User: The target is a DUF4488 domain-containing protein from Bacteroidota: MKNFIFISLLTLLTLSSQGQIQNNSALPKPIEGQFENPIYKLFPTENYWTFIKLDTRNGKMSQVHFTISEEGYEGELILNSDSLVLTSEEVNGRFTLYPTKNMYNFILLDQINGRTYQVQWNSEKEKRFVSRIY

The starting design is a 64-residue minibinder: MSIEQQIEDSEVFKLFQEEFAKLKTPEEGKELYEKFKKKYPNNKEVLKQVYKSQMFFVFGKEVE

This is the structural model for those sequences.
Amino acid sequence: MKNFIFISLLTLLTLSSQGQIQNNSALPKPIEGQFENPIYKLFPTENYWTFIKLDTRNGKMSQVHFTISEEGYEGELILNSDSLVLTSEEVNGRFTLYPTKNMYNFILLDQINGRTYQVQWNSEKEKRFVSRIY
Amino acid sequence: MSIEQQIEDSEVFKLFQEEFAKLKTPEEGKELYEKFKKKYPNNKEVLKQVYKSQMFFVFGKEVE
Repeated sequence: MKNFIFISLLTLLTLSSQGQIQNNSALPKPIEGQFENPIYKLFPTENYWTFIKLDTRNGKMSQVHFTISEEGYEGELILNSDSLVLTSEEVNGRFTLYPTKNMYNFILLDQINGRTYQVQWNSEKEKRFVSRIY
Repeated sequence: MSIEQQIEDSEVFKLFQEEFAKLKTPEEGKELYEKFKKKYPNNKEVLKQVYKSQMFFVFGKEVE
């Protein structure tokens, strides 16, 4: 059975004045149901059963595993429990993730100060890590 | 690891996962793993990792 893979896409919603709304048929429709600045984002991995949940404010992450069978594993596992910034420095959308060509590795980007981190998810806890790339 | 090795590993990972999704039993999972190890002898590490994750997430089985 194939995994259902939907990628959440964040887009900037544009609000038009009453006079500008007259041309809405020529403009791309906004994506309904999307927060413009979400606190949490899900990122797919190459594994059908695994997403990474990111707290965009501080770089905390978990692995979200799901199953479609009665005997399979479903749950959230800690990937990074440490905030990478002070609480006073948290900003919605501060952190984001980019996949790499390696199926287990992502780059976490601090979009305010430009710091990057290698992120490795894995079903085995000892193979998980987050480390700064200098 | 070379870029060529990373590309081959990623392709073998995807092929294994596609075939694994068709399976109904953990015994078939082990058979698929043994088949892939013979067919792709240069990709043993990625095969071990994807086999472990698929067995656990799909069938609840911890292997190796």

Where do they meet?

Expert: The binder's first and third helices face a site made mostly of target loops, including Glu46 to Trp49, Thr67 to Tyr73, Lys101 to Tyr104, and Trp121 to Glu124. All structures and binding effects here are computed, not measured.

User: What do F13W and F57Y do together?

Expert: They are predicted to weaken binding. In the parent, meaning the best design so far, Phe13 on helix 1 rests against target Glu46, Asn47 and Met103, while Phe57 on helix 3 sits among target residues including Trp49, His65 and Tyr73. Larger rings may fit poorly, but the mutant has no reliable pose to inspect.

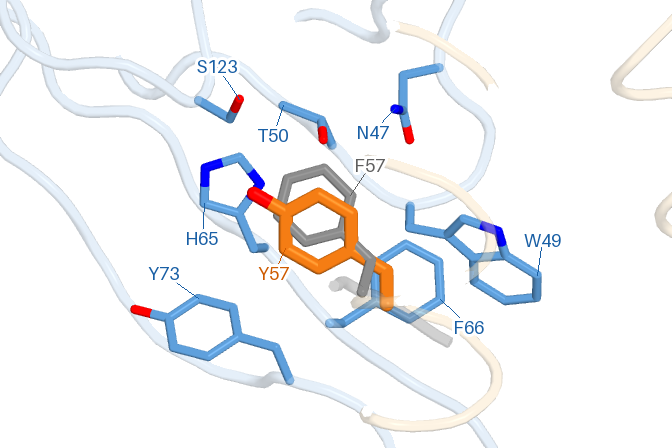
F57Y, with the old side chain gray, the new one orange, and target residues including Trp49, His65 and Tyr73 blue. These views use one predicted model apiece and draw its polar contacts as dashes; the discussion ignores those that don't recur across predictions.

User: And K22L with F56W?

Expert: Computed binding goes down. Binder Lys22 on helix 1 has no lasting target contact, whereas Phe56 on helix 3 meets target Tyr73 through packing and a backbone hydrogen bond. That makes F56W the likelier cause, though the mutant's placement is uncertain and neither edit is isolated.

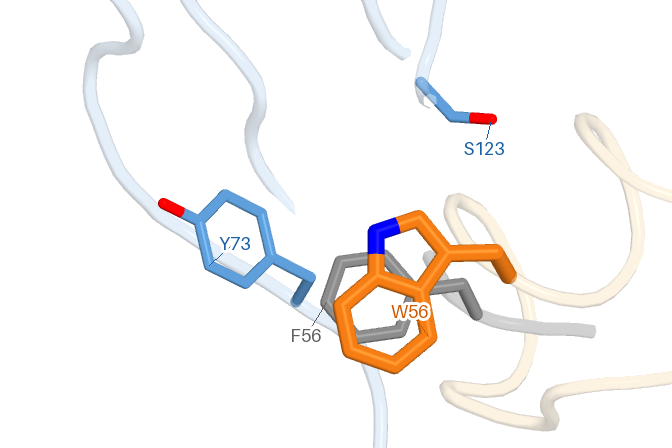
F56W beside target Tyr73 and Ser123.

User: What about K14H?

Expert: Computed binding holds level, so the parent stays. On helix 1, histidine packs and hydrogen-bonds with target Glu46, which lysine only grazes. Binder Ser10 loses its bond to the target's Lys101 backbone, perhaps cancelling the gain.

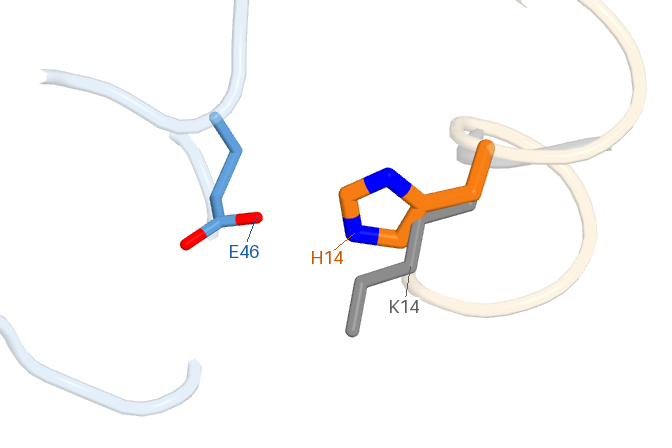
K14H beside target Glu46.

User: And Q6A?

Expert: The modelled interface is about as good, and the edit is dropped. Binder Gln6 on helix 1 only brushes target Asn102. Alanine gives that up, while binder Phe13 gains contact with target Tyr104.

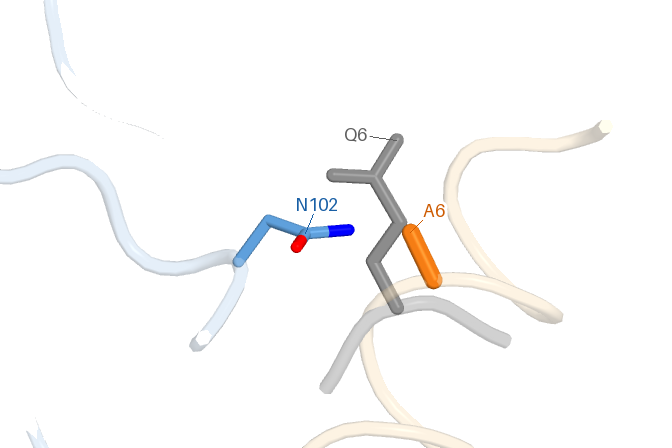
Q6A near target Asn102.

User: What happens with S53D and Q54F?

Expert: The modelled interface improves greatly, and this mutant becomes the parent. On helix 3, Ser53 hydrogen-bonds to target Asn47, whereas Asp53 bonds to target Tyr104 and Ser123, whose hydroxyls could suit a carboxylate. Binder Phe54 replaces glutamine's hydrogen bond to target Trp49 with aromatic packing, and binder Gln17 and Ala21 also settle against that tryptophan. Some contacts elsewhere disappear, and the credit cannot be divided between the edits.

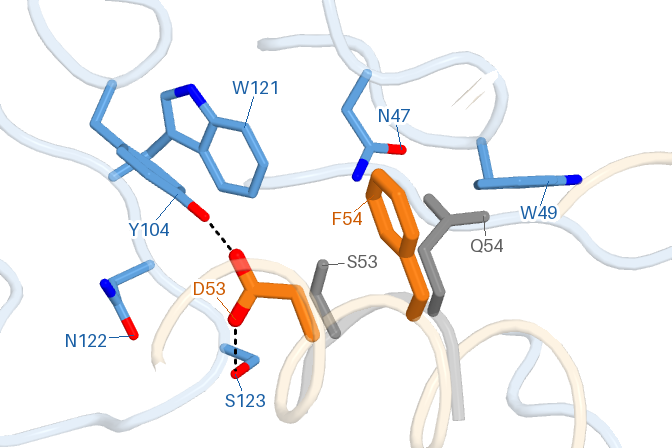
S53D and Q54F with target Trp49, Tyr104 and Ser123.

User: How does F59L fare?

Expert: It is expected to hurt. Either side chain on helix 3 only skims target Glu71 and Gly72, so the local contacts explain little. Binder Phe57 does lose its packing against target Trp121, suggesting an indirect effect.

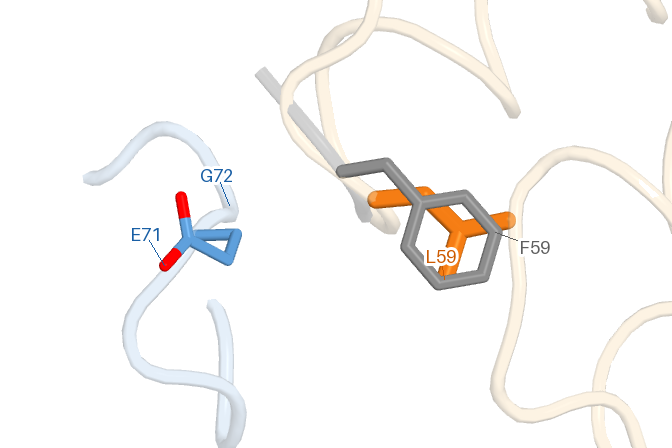
F59L near target Glu71 and Gly72.

User: What about D53S with F54R?

Expert: The pair is predicted to destabilize the complex severely, leaving no dependable pose. It removes both the carboxylate that bonds to target Tyr104 and Ser123 and the ring that lies against target Trp49, which probably explains the loss.

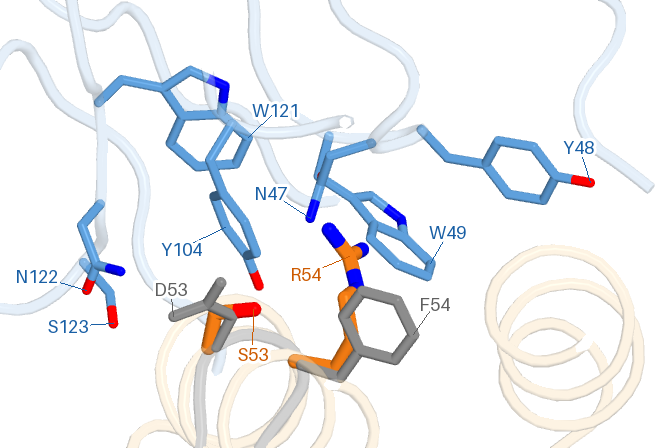
D53S and F54R laid onto the parent's pose, with target Trp49, Tyr104 and Ser123.

User: And Q17H with Q49E?

Expert: Computed binding goes down sharply. Binder Gln17 on helix 1 hydrogen-bonds to the backbone of target Glu46 and Tyr48, and Gln49 on helix 3 bonds to target Asn122 and Lys127. Histidine changes the reach, and glutamate adds negative charge near target Glu124. Either could be responsible, and the mutant cannot be placed reliably.

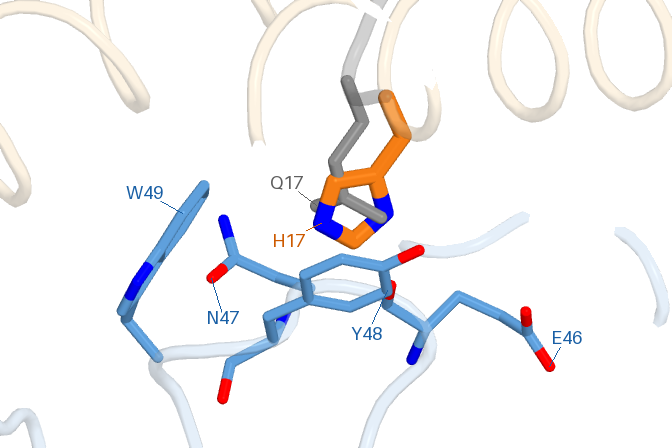
Q17H beside the target loop from Glu46 to Trp49.

User: What do F20Y and F56P do?

Expert: They are predicted to weaken binding greatly, with no trustworthy pose. Binder Phe20 on helix 1 hardly reaches target Trp49, while binder Phe56 leans on target Tyr73. Proline removes that ring and lacks the backbone NH a helix uses, making it the likelier, though unproven, cause.

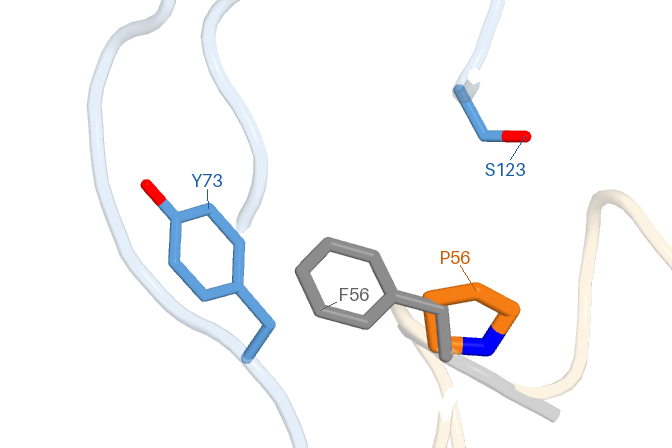
F56P beside target Tyr73 and Ser123.

User: And V50S?

Expert: It is predicted to stabilize the complex and is carried forward. On helix 3, valine presses against target Tyr104, which serine scarcely meets. Binder Phe13 gains packing on target Asn47, and binder Phe57 trades target Tyr73 for Asn47 and Trp49. A smaller side chain may let the helices seat better.

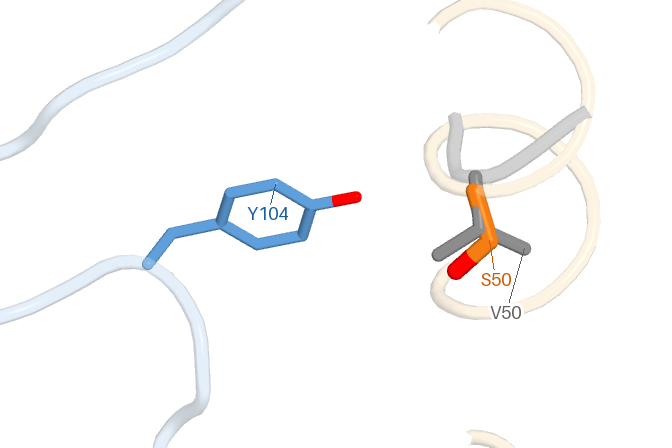
V50S beside target Tyr104.

User: What about I7E with S10M?

Expert: Computed binding goes up, giving a new parent. On helix 1, Ile7 has no persistent target contact, but Glu7 forms a salt bridge with target Lys101. Binder Met10 packs against target Glu46, Lys101 and Met103, where serine makes only glancing contact. Charge pairing and a longer nonpolar side chain may both contribute.

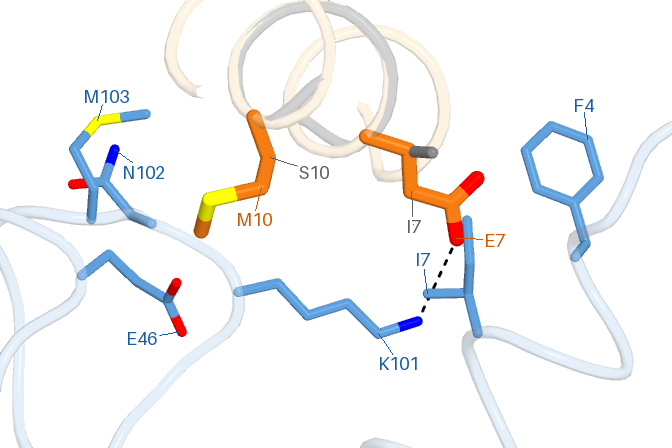
I7E and S10M with target Glu46, Lys101 and Met103, the old binder laid onto the new pose.

User: How do Q49V and K52R fare?

Expert: The modelled interface deteriorates badly. Binder Val49 still touches target Tyr104 but cannot make glutamine's hydrogen bonds to target Asn122, Glu124 and Lys127. One helical turn along, Arg52 keeps lysine's salt bridge to target Glu124, so the missing hydrogen bonds are the more plausible cause.

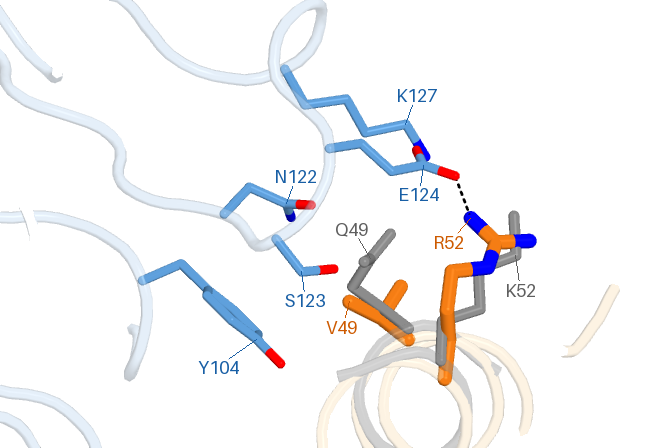
Q49V and K52R with target Tyr104, Asn122, Glu124 and Lys127.

User: And A21N with Q49K?

Expert: This pair is expected to hurt. Asn21 on helix 1 meets target Tyr48 and Trp49 as alanine does. Binder Lys49 gains a salt bridge to target Glu124 but loses the bond to target Lys127, and binder Asp53 loses packing on target Tyr104 and Ser123. Lysine may unsettle this polar network, although A21N could contribute.

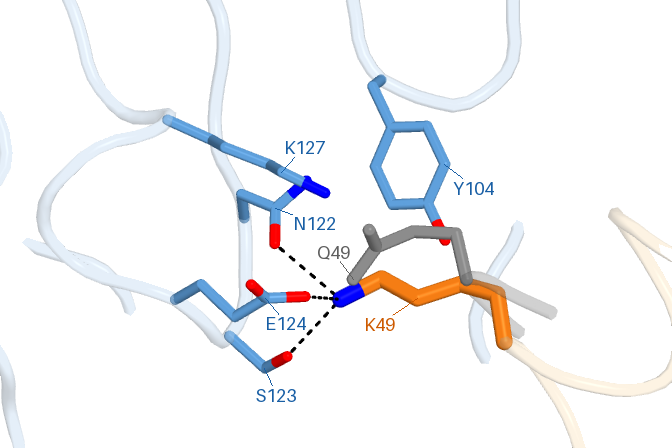
Q49K among target Tyr104, Asn122, Glu124 and Lys127.

User: What about K52Y with F57N?

Expert: Computed binding is essentially unchanged, and the parent stays. Binder Tyr52 gives up the salt bridge to target Glu124. Binder Asn57 loses much of the ring's packing but hydrogen-bonds to target Asn47, still touches Trp49 and keeps the backbone bond to Tyr73. New contacts from binder Asp53 and Phe56 may help compensate.

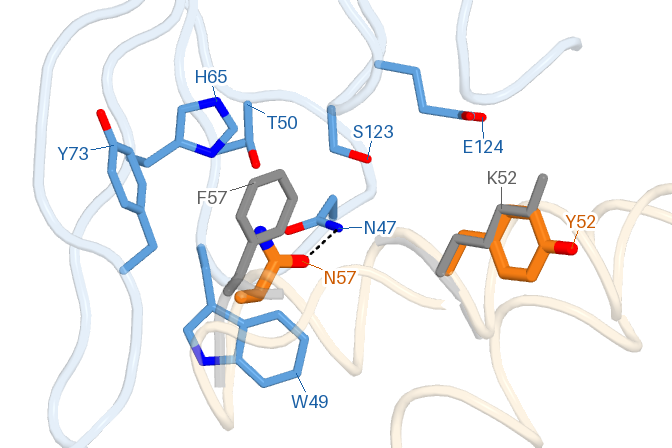
K52Y and F57N with target Asn47, Trp49, Tyr73 and Glu124.

User: And V58G?

Expert: It is predicted to destabilize the complex. The backbone bond from helix 3 to target Ser69 survives, but valine's packing against target Trp49 disappears, as does that of binder Ala21. Glycine may also loosen the helix.

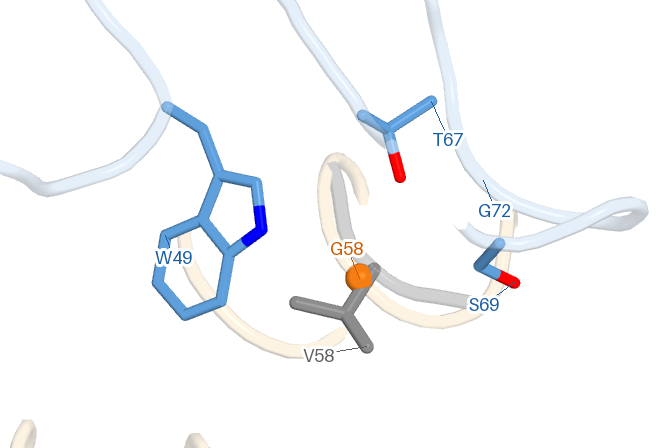
V58G near target Trp49 and Ser69.

User: What does Q17R do?

Expert: Computed binding goes down steeply. Arginine gains a salt bridge to target Glu46, yet loses glutamine's bond to the target's Tyr48 backbone and its packing on Asn47 and Trp49. This single edit suggests that fitting the loop matters more than pairing charges.

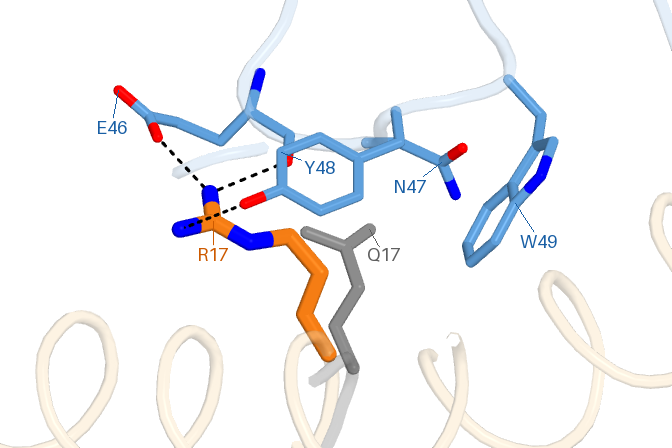
Q17R with target Glu46, Asn47, Tyr48 and Trp49.

User: And Q17F with F57L?

Expert: The modelled interface deteriorates greatly. Binder Phe17 lies against target Tyr48 and Trp49, but its ring cannot replace glutamine's hydrogen bonds to the loop backbone. Binder Leu57 touches target His65 and Tyr73 but loses Asn47, Trp49, Trp121 and Ser123. Both losses may count.

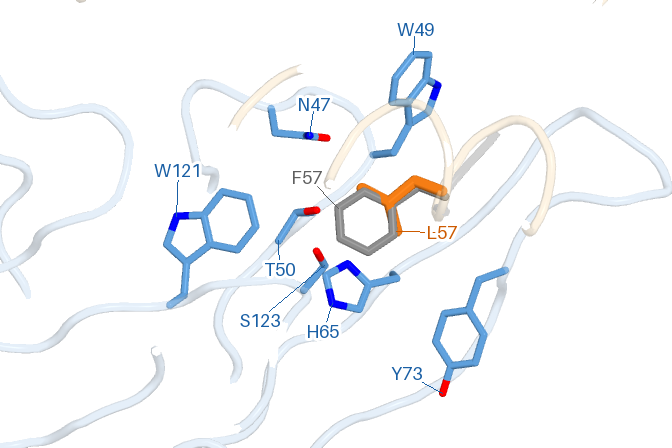
F57L among target Trp49, His65, Tyr73 and Trp121.

User: What about I3V with E4Y?

Expert: They are expected to make little difference, and neither is kept. Early in helix 1, Ile3 only grazes target Lys101, while binder Glu4 and both replacements make no sustained target contact.

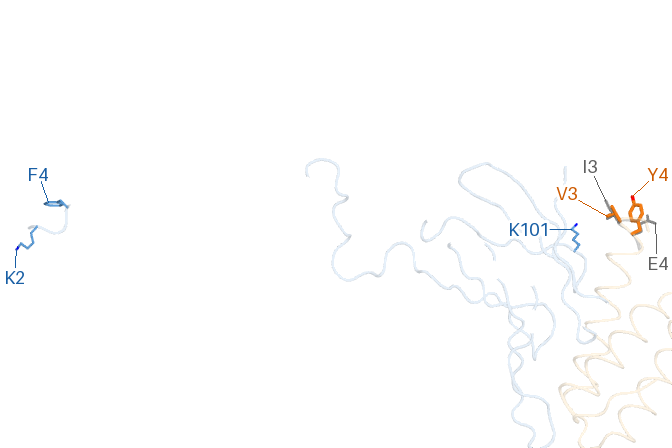
I3V and E4Y with target Lys2, Phe4 and Lys101.

User: And S50M?

Expert: It is predicted to weaken binding. Methionine, like serine, only brushes target Tyr104, but binder Phe57 loses its packing on target Trp49. Added bulk may shift helix 3, consistent with serine also outperforming valine.

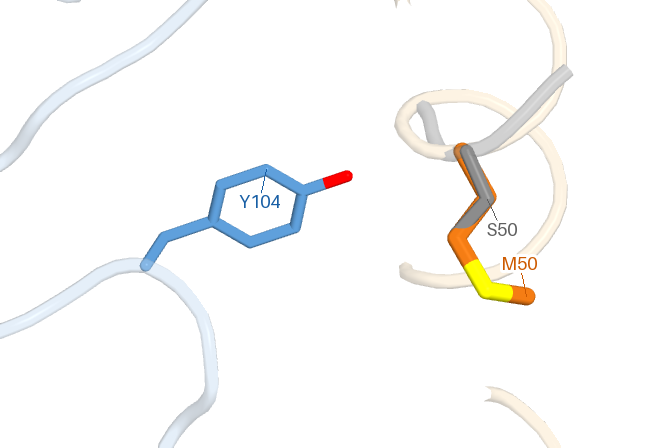
S50M beside target Tyr104.

User: Which design is best overall?

Expert: The one carrying I7E, S10M, V50S, S53D and Q54F has a confidently modelled interface and far better predicted binding than the start: MSIEQQEEDMEVFKLFQEEFAKLKTPEEGKELYEKFKKKYPNNKEVLKQSYKDFMFFVFGKEVE

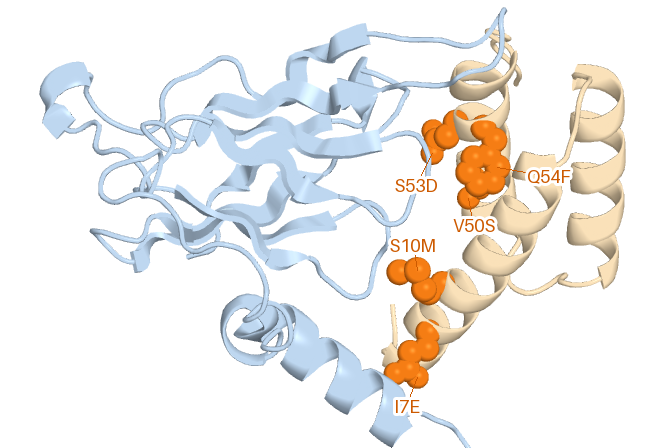
The whole final complex, with the target pale blue, the binder pale orange, and side chains changed from the start as orange spheres.

User: What does this target want from a binder?

Expert: The predictions favor nonpolar cover for target Trp49, supplied by binder Phe54, Val58 and Ala21, alongside closely fitted polar groups. Binder Gln17 bonds to the target's Glu46 and Tyr48 backbone, binder Gln49 reaches target Asn122, Glu124 and Lys127, and binder Asp53 engages target Tyr104 and Ser123. They also favor a small residue at binder position 50, and an acid at 7 together with methionine at 10, facing target Lys101 and Met103. Binder Phe57 packs widely, though asparagine is tolerated there alongside K52Y.

They disfavor replacing binder Gln17, enlarging Ser50, cutting Val58 to glycine or swapping Phe59 for leucine. Paired edits also argue against replacing binder Gln49 or Phe56. An extra salt bridge is not expected to help when it costs existing hydrogen bonds and packing.